Side-chain replacements in an antibody Fv directed at PrtN

The starting design was an antibody Fv that sat against a short helical stretch and neighbouring loops of the pyocin activator protein PrtN from Morganellaceae. All structures and binding effects described here were computed, and none was measured.

Target: MNTVFLLMAEFETATIPLSDIAERYLGMKPATAEQKASLGLLPLPTFRCNDSQKSPRMVHVSDLATLIDTKRKESKDAMDYVSRKNRTKNKAVHQ

Starting design: VH: QVQLQQSGPELVRPGVSVKISCKGSGYTFTDYFMHWVKQSHAESLEWIGVIDPENGIVNYNQKFKDKATMTVDISSSTAYLELARLTSEDSAIYYCARDTNTYNAFDYWGQGTLVTVSS VL: DIVMTQTPKFLLVSAGDKVTITCKASQSIGKDLTWYQQKPGQSPKLLIYYTSNRHTGVPDRFTGSGYGTDFTFTISTVQAEDLAVYFCQQTDTAPFTFGGGTKVEIK

Predicted structure:
Amino acid sequence: MNTVFLLMAEFETATIPLSDIAERYLGMKPATAEQKASLGLLPLPTFRCNDSQKSPRMVHVSDLATLIDTKRKESKDAMDYVSRKNRTKNKAVHQ
Amino acid sequence: QVQLQQSGPELVRPGVSVKISCKGSGYTFTDYFMHWVKQSHAESLEWIGVIDPENGIVNYNQKFKDKATMTVDISSSTAYLELARLTSEDSAIYYCARDTNTYNAFDYWGQGTLVTVSS
Amino acid sequence: DIVMTQTPKFLLVSAGDKVTITCKASQSIGKDLTWYQQKPGQSPKLLIYYTSNRHTGVPDRFTGSGYGTDFTFTISTVQAEDLAVYFCQQTDTAPFTFGGGTKVEIK
């Protein structure tokens, strides 16, 4: 299942306000996300869609999808490592 | 009470690297972002970058990404700026500065570390 | 990068004069503008953040205003101890660029 497609089903837009994903996907309050966005310390890019002085910061759905897919791969790799280590430990016990 | 104490002046030859320290005291070191600023002339301040001391995540000004390396040692409440392959253009005063974490203003600054690169 | 254009570069004034310094951003930064004072031989000191908020201990004679791209810093009645270089800085988007500075001298 394509993560971009699933996110489009949730948000119904390609450009999502940073405040809408701060808590669920970044685990931080919207104000904290805004500060980290200005500092360039978020794990995904943000932008403003126009030159308005108060236009909200947005994320692109594909960048959010990339973040999700990267975290999922990291967790799967960690699980595969633990499974391989447990198999090695079990072989040592049988020797 | 809050204090940022930087290491002393450096006089070095071109091509050498230097590492500047900035020890924070009087506050919880990991609660505040740390910035580094270059002053090459009395009317020239340049933002080098920011480090989150809690996790070591950095953002560099693109101009400095191949020159500067920012790190922290949480156990000693010390931030570091390493400058590589120094040239005369790197001669400047370097400051660490603490972010207020509201509006990203720098409320406390180190005393500055003079780096002089002489041929 | 957001370019901050600070004018004037130099002011020679008498004690009691009004000082006005302007900063213009190359794109909108909302109210994310900070003013610093640097006296000779010292580190910069925070004066005003978020366009108009005075930092703790900053005298009332220092004020700031503006929005978007055009910002103004004012010293209503300049004192001898205000001899310094003044800098604006945008904090909307990294890199957090500074203005070119304004040297204020008191005659």
């Amino acid at each position: 299942m394509n993560t971009v497609f699933l996110l489009m089903a949730e948000f119904e837009t390609a450009t999502i306000p940073l405040s809408d994903i701060a808590e669920r996907y970044l685990g931080m309050k919207p104000a904290t996300a805004e500060q980290k966005a200005s500092l360039g310390l978020l794990p995904l890019p943000t932008f403003r869609c126009n030159d308005s002085q108060k236009s909200p910061r947005m994320v692109h759905v594909s960048d959010l999808a990339t973040l999700i897919d990267t975290k999922r791969k990291e967790s799967k790799d960690a699980m595969d490592y633990v499974s391989r280590k447990n198999r090695t430990k079990n072989k040592a016990v049988h020797q | 009470q809050v204090q940022l104490q930087q290491s002393g002046p450096e006089l070095v030859r071109p091509g050498v690297s230097v590492k500047i320290s900035c020890k924070g005291s009087g506050y919880t070191f990991t609660d505040y972002f740390m910035h580094w600023v270059k002053q090459s002339h009395a009317e020239s301040l340049e933002w080098i970058g920011v480090i989150d001391p809690e996790n070591g995540i950095v953002n560099y000004n693109q101009k400095f990404k191949d020159k500067a390396t920012m790190t922290v040692d949480i156990s000693s409440s010390t931030a570091y700026l390493e400058l590589a392959r120094l040239t005369s253009e790197d001669s400047a005063i370097y400051y660490c500065a603490r972010d207020t974490n509201t509006y990203n203003a720098f409320d406390y600054w180190g005393q500055g570390t003079l780096v002089t690169v002489s041929s | 990068d957001i370019v901050m254009t600070q004018t004037p570069k130099f002011l020679l004034v008498s004690a009691g004069d009004k000082v006005t310094i302007t900063c213009k951003a190359s794109q909108s930064i909302g109210k994310d503008l900070t003013w610093y004072q640097q006296k000779p031989g010292q580190s910069p000191k925070l004066l005003i953040y978020y366009t108009s908020n005075r930092h703790t201990g900053v005298p009332d004679r220092f004020t700031g205003s503006g929005y978007g791209t055009d910002f103004t810093f004012t010293i209503s009645t300049v004192q001898a101890e205000d001899l310094a270089v003044y800098f604006c800085q945008q904090t909307d988007t990294a890199p957090f660029t500074f203005g070119g500075g304004t040297k204020v001298e008191i005659k």

Binder residues are labelled VH or VL and numbered sequentially along each chain; unlabelled residues belong to the target. VH F33, VH V50, VL A94 and VL F96 gathered around target L39, while VH N104 hydrogen-bonded to Q35 and S38. VL D92 formed salt bridges with R48 and R57.

VH V58→T/D99→M likely made the Fv a tighter binder than the starting design. In CDR-H3, VH D99 had only grazed Q35 and L39, whereas methionine packed against both. The VH T100 backbone gained a hydrogen bond to Q35, and VH N104 lost its packing with L39. VH position 58 remained marginal to L41. A nonpolar chain plausibly suited the leucine better than a carboxylate, although neither replacement was tested alone. This mutant became the running best.

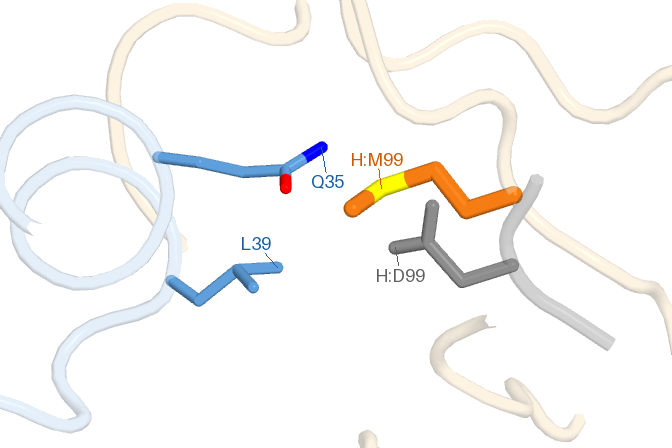
VH D99→M beside Q35 and L39, with the old side chain gray, the new one orange and target residues blue. These views use one predicted model apiece and draw its polar contacts as dashes; the text follows the consensus of the predictions, so the two can differ.

With VH I57→T/M99→Q, predicted binding weakened. Threonine, like isoleucine, scarcely reached L41. Glutamine still lay against L39 but no longer against Q35, which also lost its hydrogen bonds with VH T100 and VH N104. A looser hold on Q35 may explain the decline, and the pair was dropped.

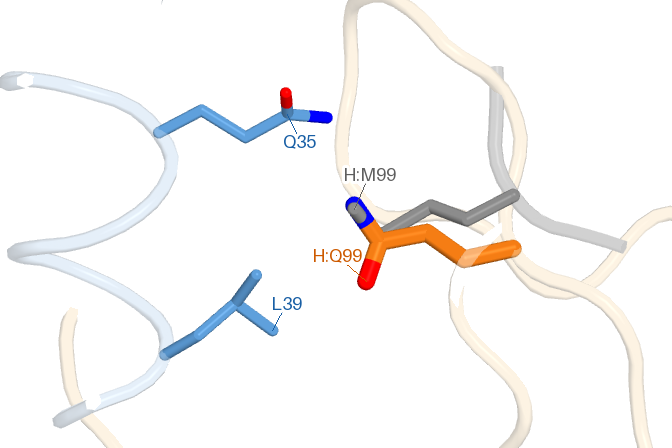
VH M99→Q with target Q35 and L39.

The binder bearing VH I57→Q outperformed the running best in the predictions. Where isoleucine had merely brushed L41, this CDR-H2 glutamine packed against it and hydrogen-bonded to its backbone. The reach and polar tip of glutamine apparently outweighed the loss of packing between VH V50 and L41. The replacement was carried forward.

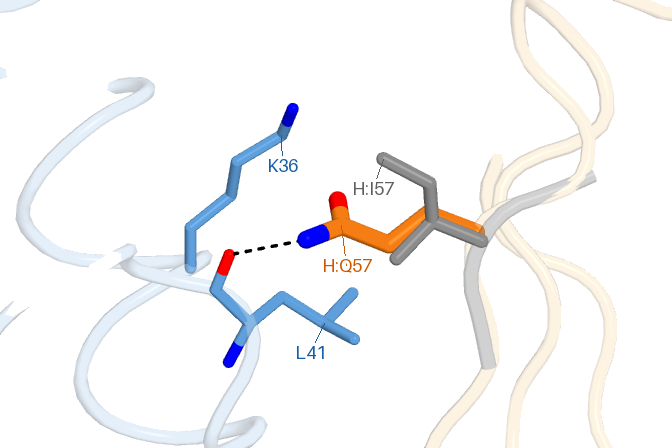
VH I57→Q with target K36 and L41.

Modeling suggested that, upon VH V50→E/VL T93→S, the binder lost much of its affinity. VH V50 had rested against L39, while VL T93 had hardly met S38. The mutant could not be placed reliably, so its contacts were unknown, but a charge beside the leucine was probably costly. Neither replacement was kept.

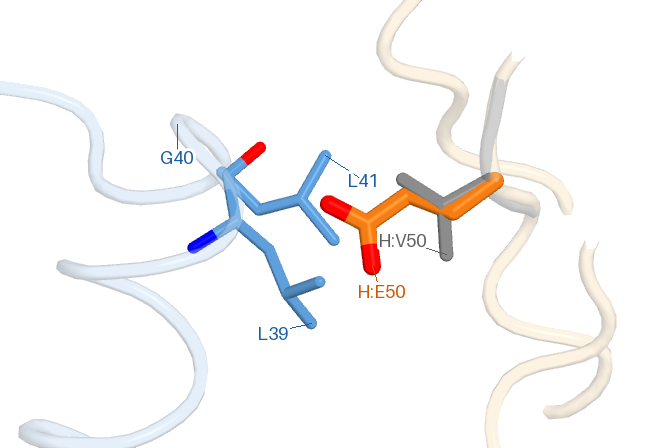
VH V50→E laid onto the earlier design's pose, with target L39, G40 and L41.

The VH N101→G mutant probably bound the target worse, according to the model, and was discarded. Asparagine and glycine alike made only glancing contact with Q35 from CDR-H3, so the contacts did not explain the loss.

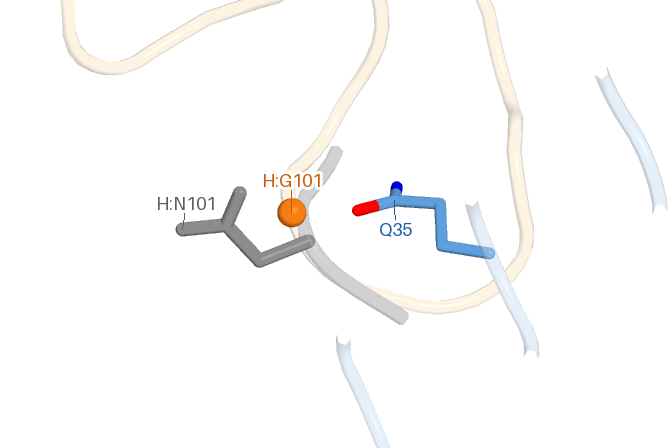
VH N101→G with target Q35.

VH F33→Q/VH V50→P/VL D92→F was predicted to make the Fv a far looser binder. No dependable bound structure emerged. The replacements removed the ring lying across Q35, K36, L39 and L41, put proline at a position contacting L39, and deleted the charge paired with R48 and R57. Any of these could have contributed, and none was retained.

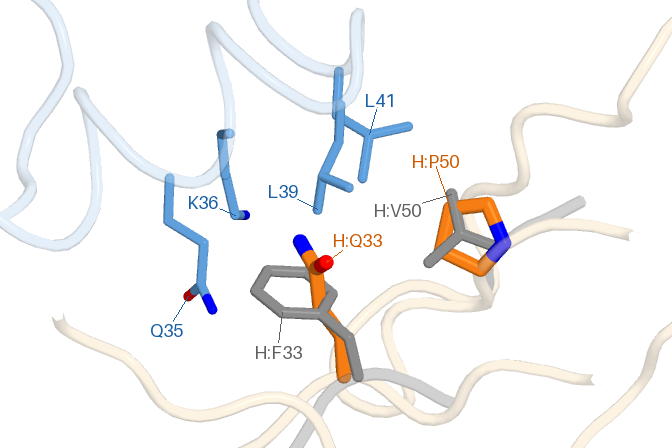
VH F33→Q/V50→P with target Q35, K36, L39 and L41.

With VH F33→Y/V50→F, modelled binding weakened sharply. Both new rings lay against L39 and L41, but tyrosine lacked the former packing with Q35 and K36. A salt bridge from VH D52 to K36 and the VH Q57 bond to L41 also disappeared, suggesting that added bulk had shifted the interface. New contacts from VL S28 to D51 and from VL D32 to R48 and R57 did not compensate, and the running best stood.

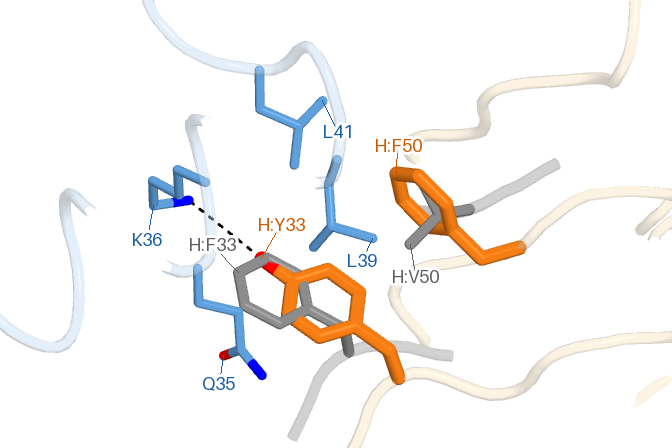
VH F33→Y/V50→F with target Q35, K36, L39 and L41.

The binder bearing VH N101→E/VH T102→D/VL F96→W was computed to perform like the running best. Tryptophan preserved the CDR-L3 packing against S38 and L39 and added a hydrogen bond to the S38 backbone. The backbones of VH E101 and VH Y103 bonded to Q35, VH position 102 stayed peripheral, and VL D32 paired with R48 and R57. However, Q35 lost its VH F33 packing and VH N104 hydrogen bond. Gains and losses seemingly cancelled, and the mutant was not adopted.

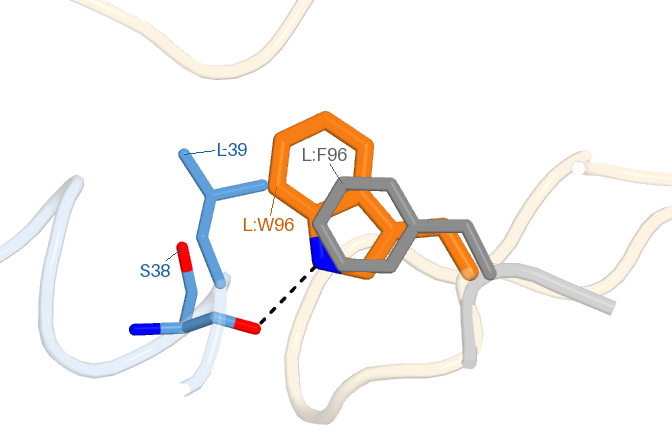
VL F96→W with target S38 and L39.

Modeling suggested that, upon VH T100→G/VH N101→K/VL G30→Y, the binder gained affinity. In CDR-L1, VL G30 had made no lasting contact, whereas tyrosine packed against R48 and D51 and hydrogen-bonded to the N50 backbone. VH G100 preserved the backbone bond to Q35, and VH K101 only skimmed that residue, as asparagine had. Elsewhere, the VH Y103 backbone bonded to Q35 and VL D32 formed a salt bridge with R48. The broad ring and hydroxyl of tyrosine offered a plausible explanation, but its effect was not isolated. All three replacements entered the running best.

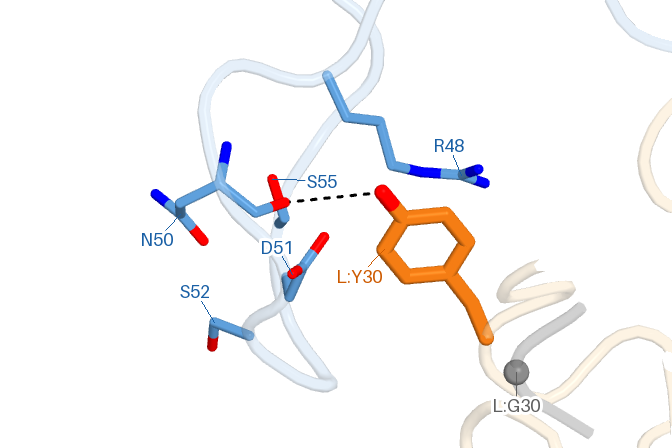
VL G30→Y with target R48, N50, D51, S52 and S55.

Had the binder taken on VH N59→F, the expected result would have been weaker binding, so asparagine stayed. The ring settled against G40 but could not reproduce the hydrogen bond from CDR-H2 to the L39 backbone, and the VH Y103 bond to Q35 also lapsed. A polar partner for the target backbone appeared more useful here than extra nonpolar surface.

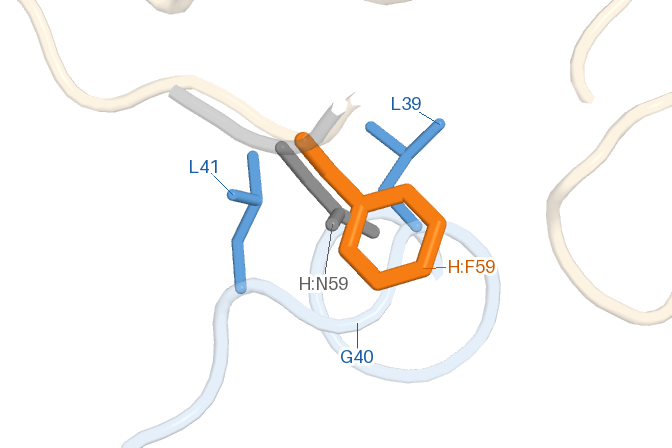
VH N59→F with target L39, G40 and L41.

The VL T91→S mutant was predicted to bind about as well as the running best. Either CDR-L3 side chain lay at the fringe of S38, so the threonine methyl group probably contributed little. Threonine was retained.

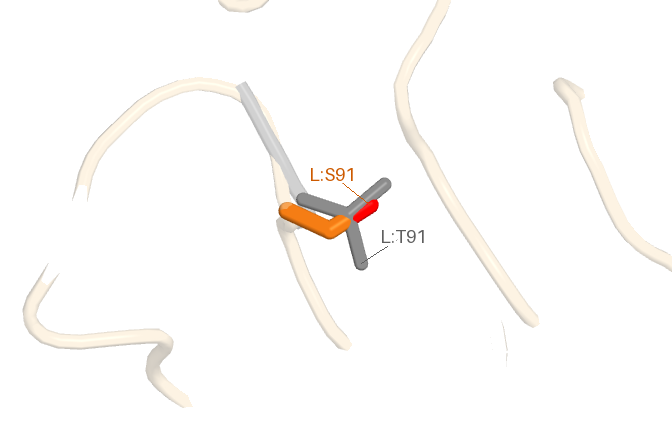
VL T91→S, with no target residue close enough to be drawn.

VH F33→W/N59→G/Y103→F made the Fv a much looser binder in the model. Tryptophan kept the packing with K36, L39 and L41 but not Q35. Glycine gave up the hydrogen bond to the L39 backbone, and VH F103 lacked the backbone bond to Q35. VH W47 now met L39, but VH M99 no longer did, and the VH D52 salt bridge to K36 broke. The penalty could not be assigned to one replacement, and all were rejected.

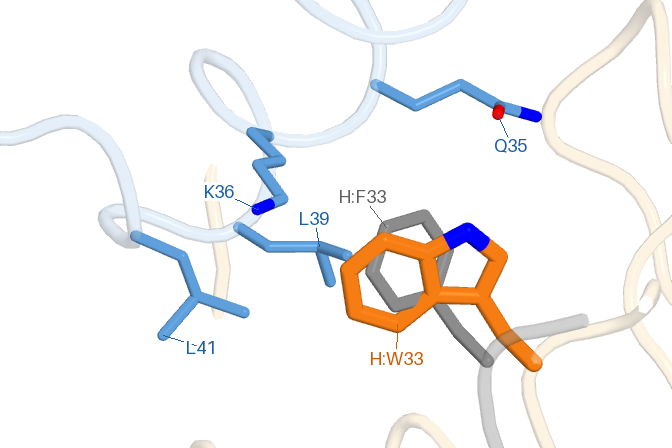
VH F33→W with target Q35, K36, L39 and L41.

With VH F33→A/VH G100→N/VL A94→V, computed binding weakened. Alanine reduced the broad CDR-H1 contact with Q35, K36, L39 and L41 to a faint touch on L39, and the VH Y103 bond to Q35 was lost. VH N100 and VL V94 reproduced their predecessors' contacts, which made the missing ring the likeliest cause, though unproven. The running best was unchanged.

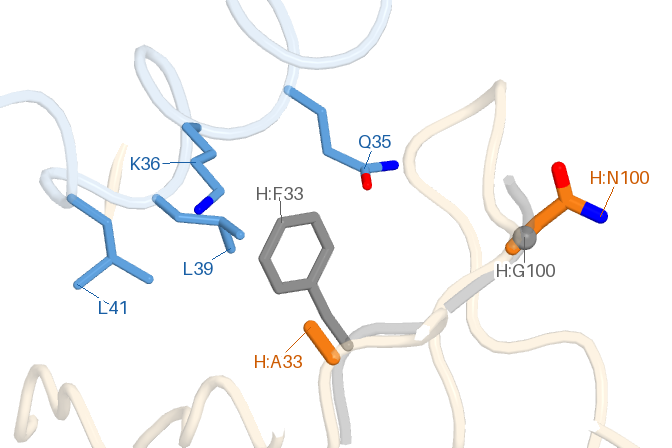
VH F33→A/G100→N with target Q35, K36, L39 and L41.

The binder bearing VH F33→W/VH N59→S/VL D92→N was predicted to underperform the running best. Tryptophan exchanged packing against Q35 for a hydrogen bond, and serine maintained the bond to the L39 backbone while contacting L41. Neutral VL N92 held R48 and R57 through hydrogen bonds instead of salt bridges. The VH D52 salt bridge, the VH Q57 bond to L41 and the VH M99 packing with L39 all vanished. Both crowding and lost charge may have mattered, and the mutant was set aside.

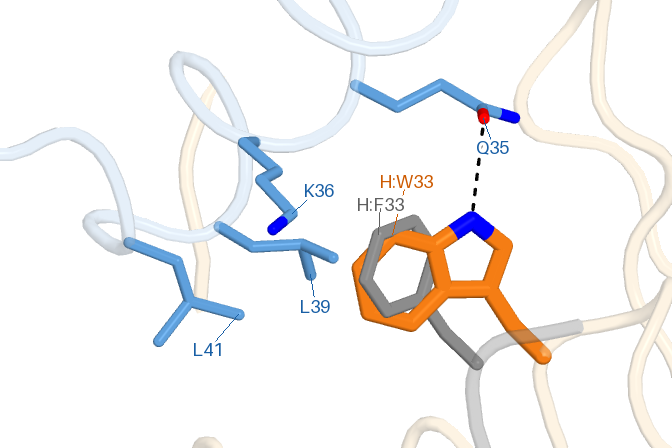
VH F33→W beside target Q35, K36, L39 and L41.

Modeling suggested that, upon VH V50→Q/VL D92→G/VL T93→S, the binder suffered a large loss of affinity. Its position on the target was too uncertain to assign contacts. A polar group had replaced the valine against L39, and the carboxylate facing R48 and R57 was gone; both presumably mattered more than the change at the edge of S38. These replacements were not kept.

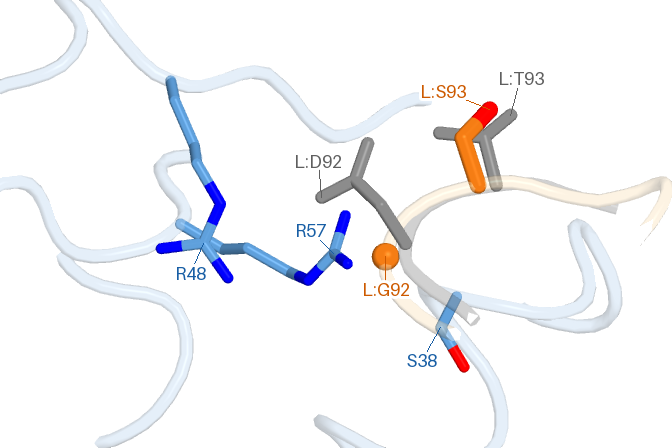
VL D92→G/T93→S with target S38, R48 and R57.

The best design overall carried VH I57→Q/V58→T/D99→M/T100→G/N101→K and VL G30→Y. It was predicted to bind far better than the starting design, with moderate confidence in the modelled interface.

Final design: VH: QVQLQQSGPELVRPGVSVKISCKGSGYTFTDYFMHWVKQSHAESLEWIGVIDPENGQTNYNQKFKDKATMTVDISSSTAYLELARLTSEDSAIYYCARMGKTYNAFDYWGQGTLVTVSS VL: DIVMTQTPKFLLVSAGDKVTITCKASQSIYKDLTWYQQKPGQSPKLLIYYTSNRHTGVPDRFTGSGYGTDFTFTISTVQAEDLAVYFCQQTDTAPFTFGGGTKVEIK

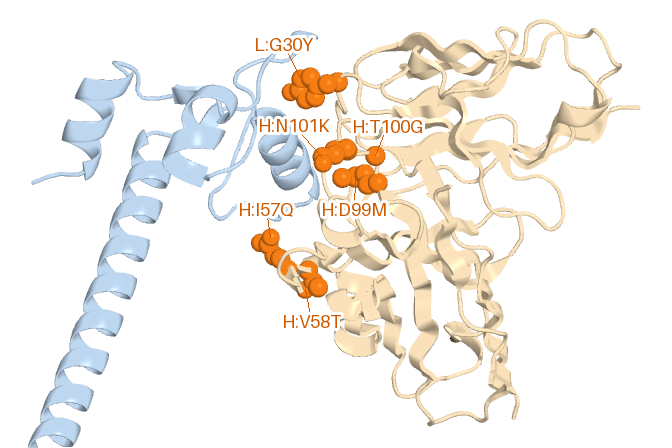
The whole final complex, with the target pale blue, the binder pale orange and side chains that differ from the start as orange spheres.

The predictions favored a closely fitted nonpolar surround for target L39, built from VH F33, VH V50, VH M99, VL A94 and an aromatic residue at VL 96. Around it they favored hydrogen-bonding partners: VH Q57 and VH N59 for the L41 and L39 backbones, the CDR-H3 backbone for Q35, and VH N104 for Q35 and S38. Acidic residues met the target's positive charges, with VH D52 at K36, VL D32 at R48, and VL D92 at R48 and R57. The tyrosines VL Y30 and VL Y67 covered the loop from R48 to Q53. Every mutant that altered VH F33, VH V50 or VL D92 fared worse, although each carried several replacements. With that caveat, the predictions argued against resizing the VH 33 ring, adding bulk or polarity at VH 50, removing the VL 92 charge, sacrificing the VH 59 hydrogen bond, or placing glycine at VH 101.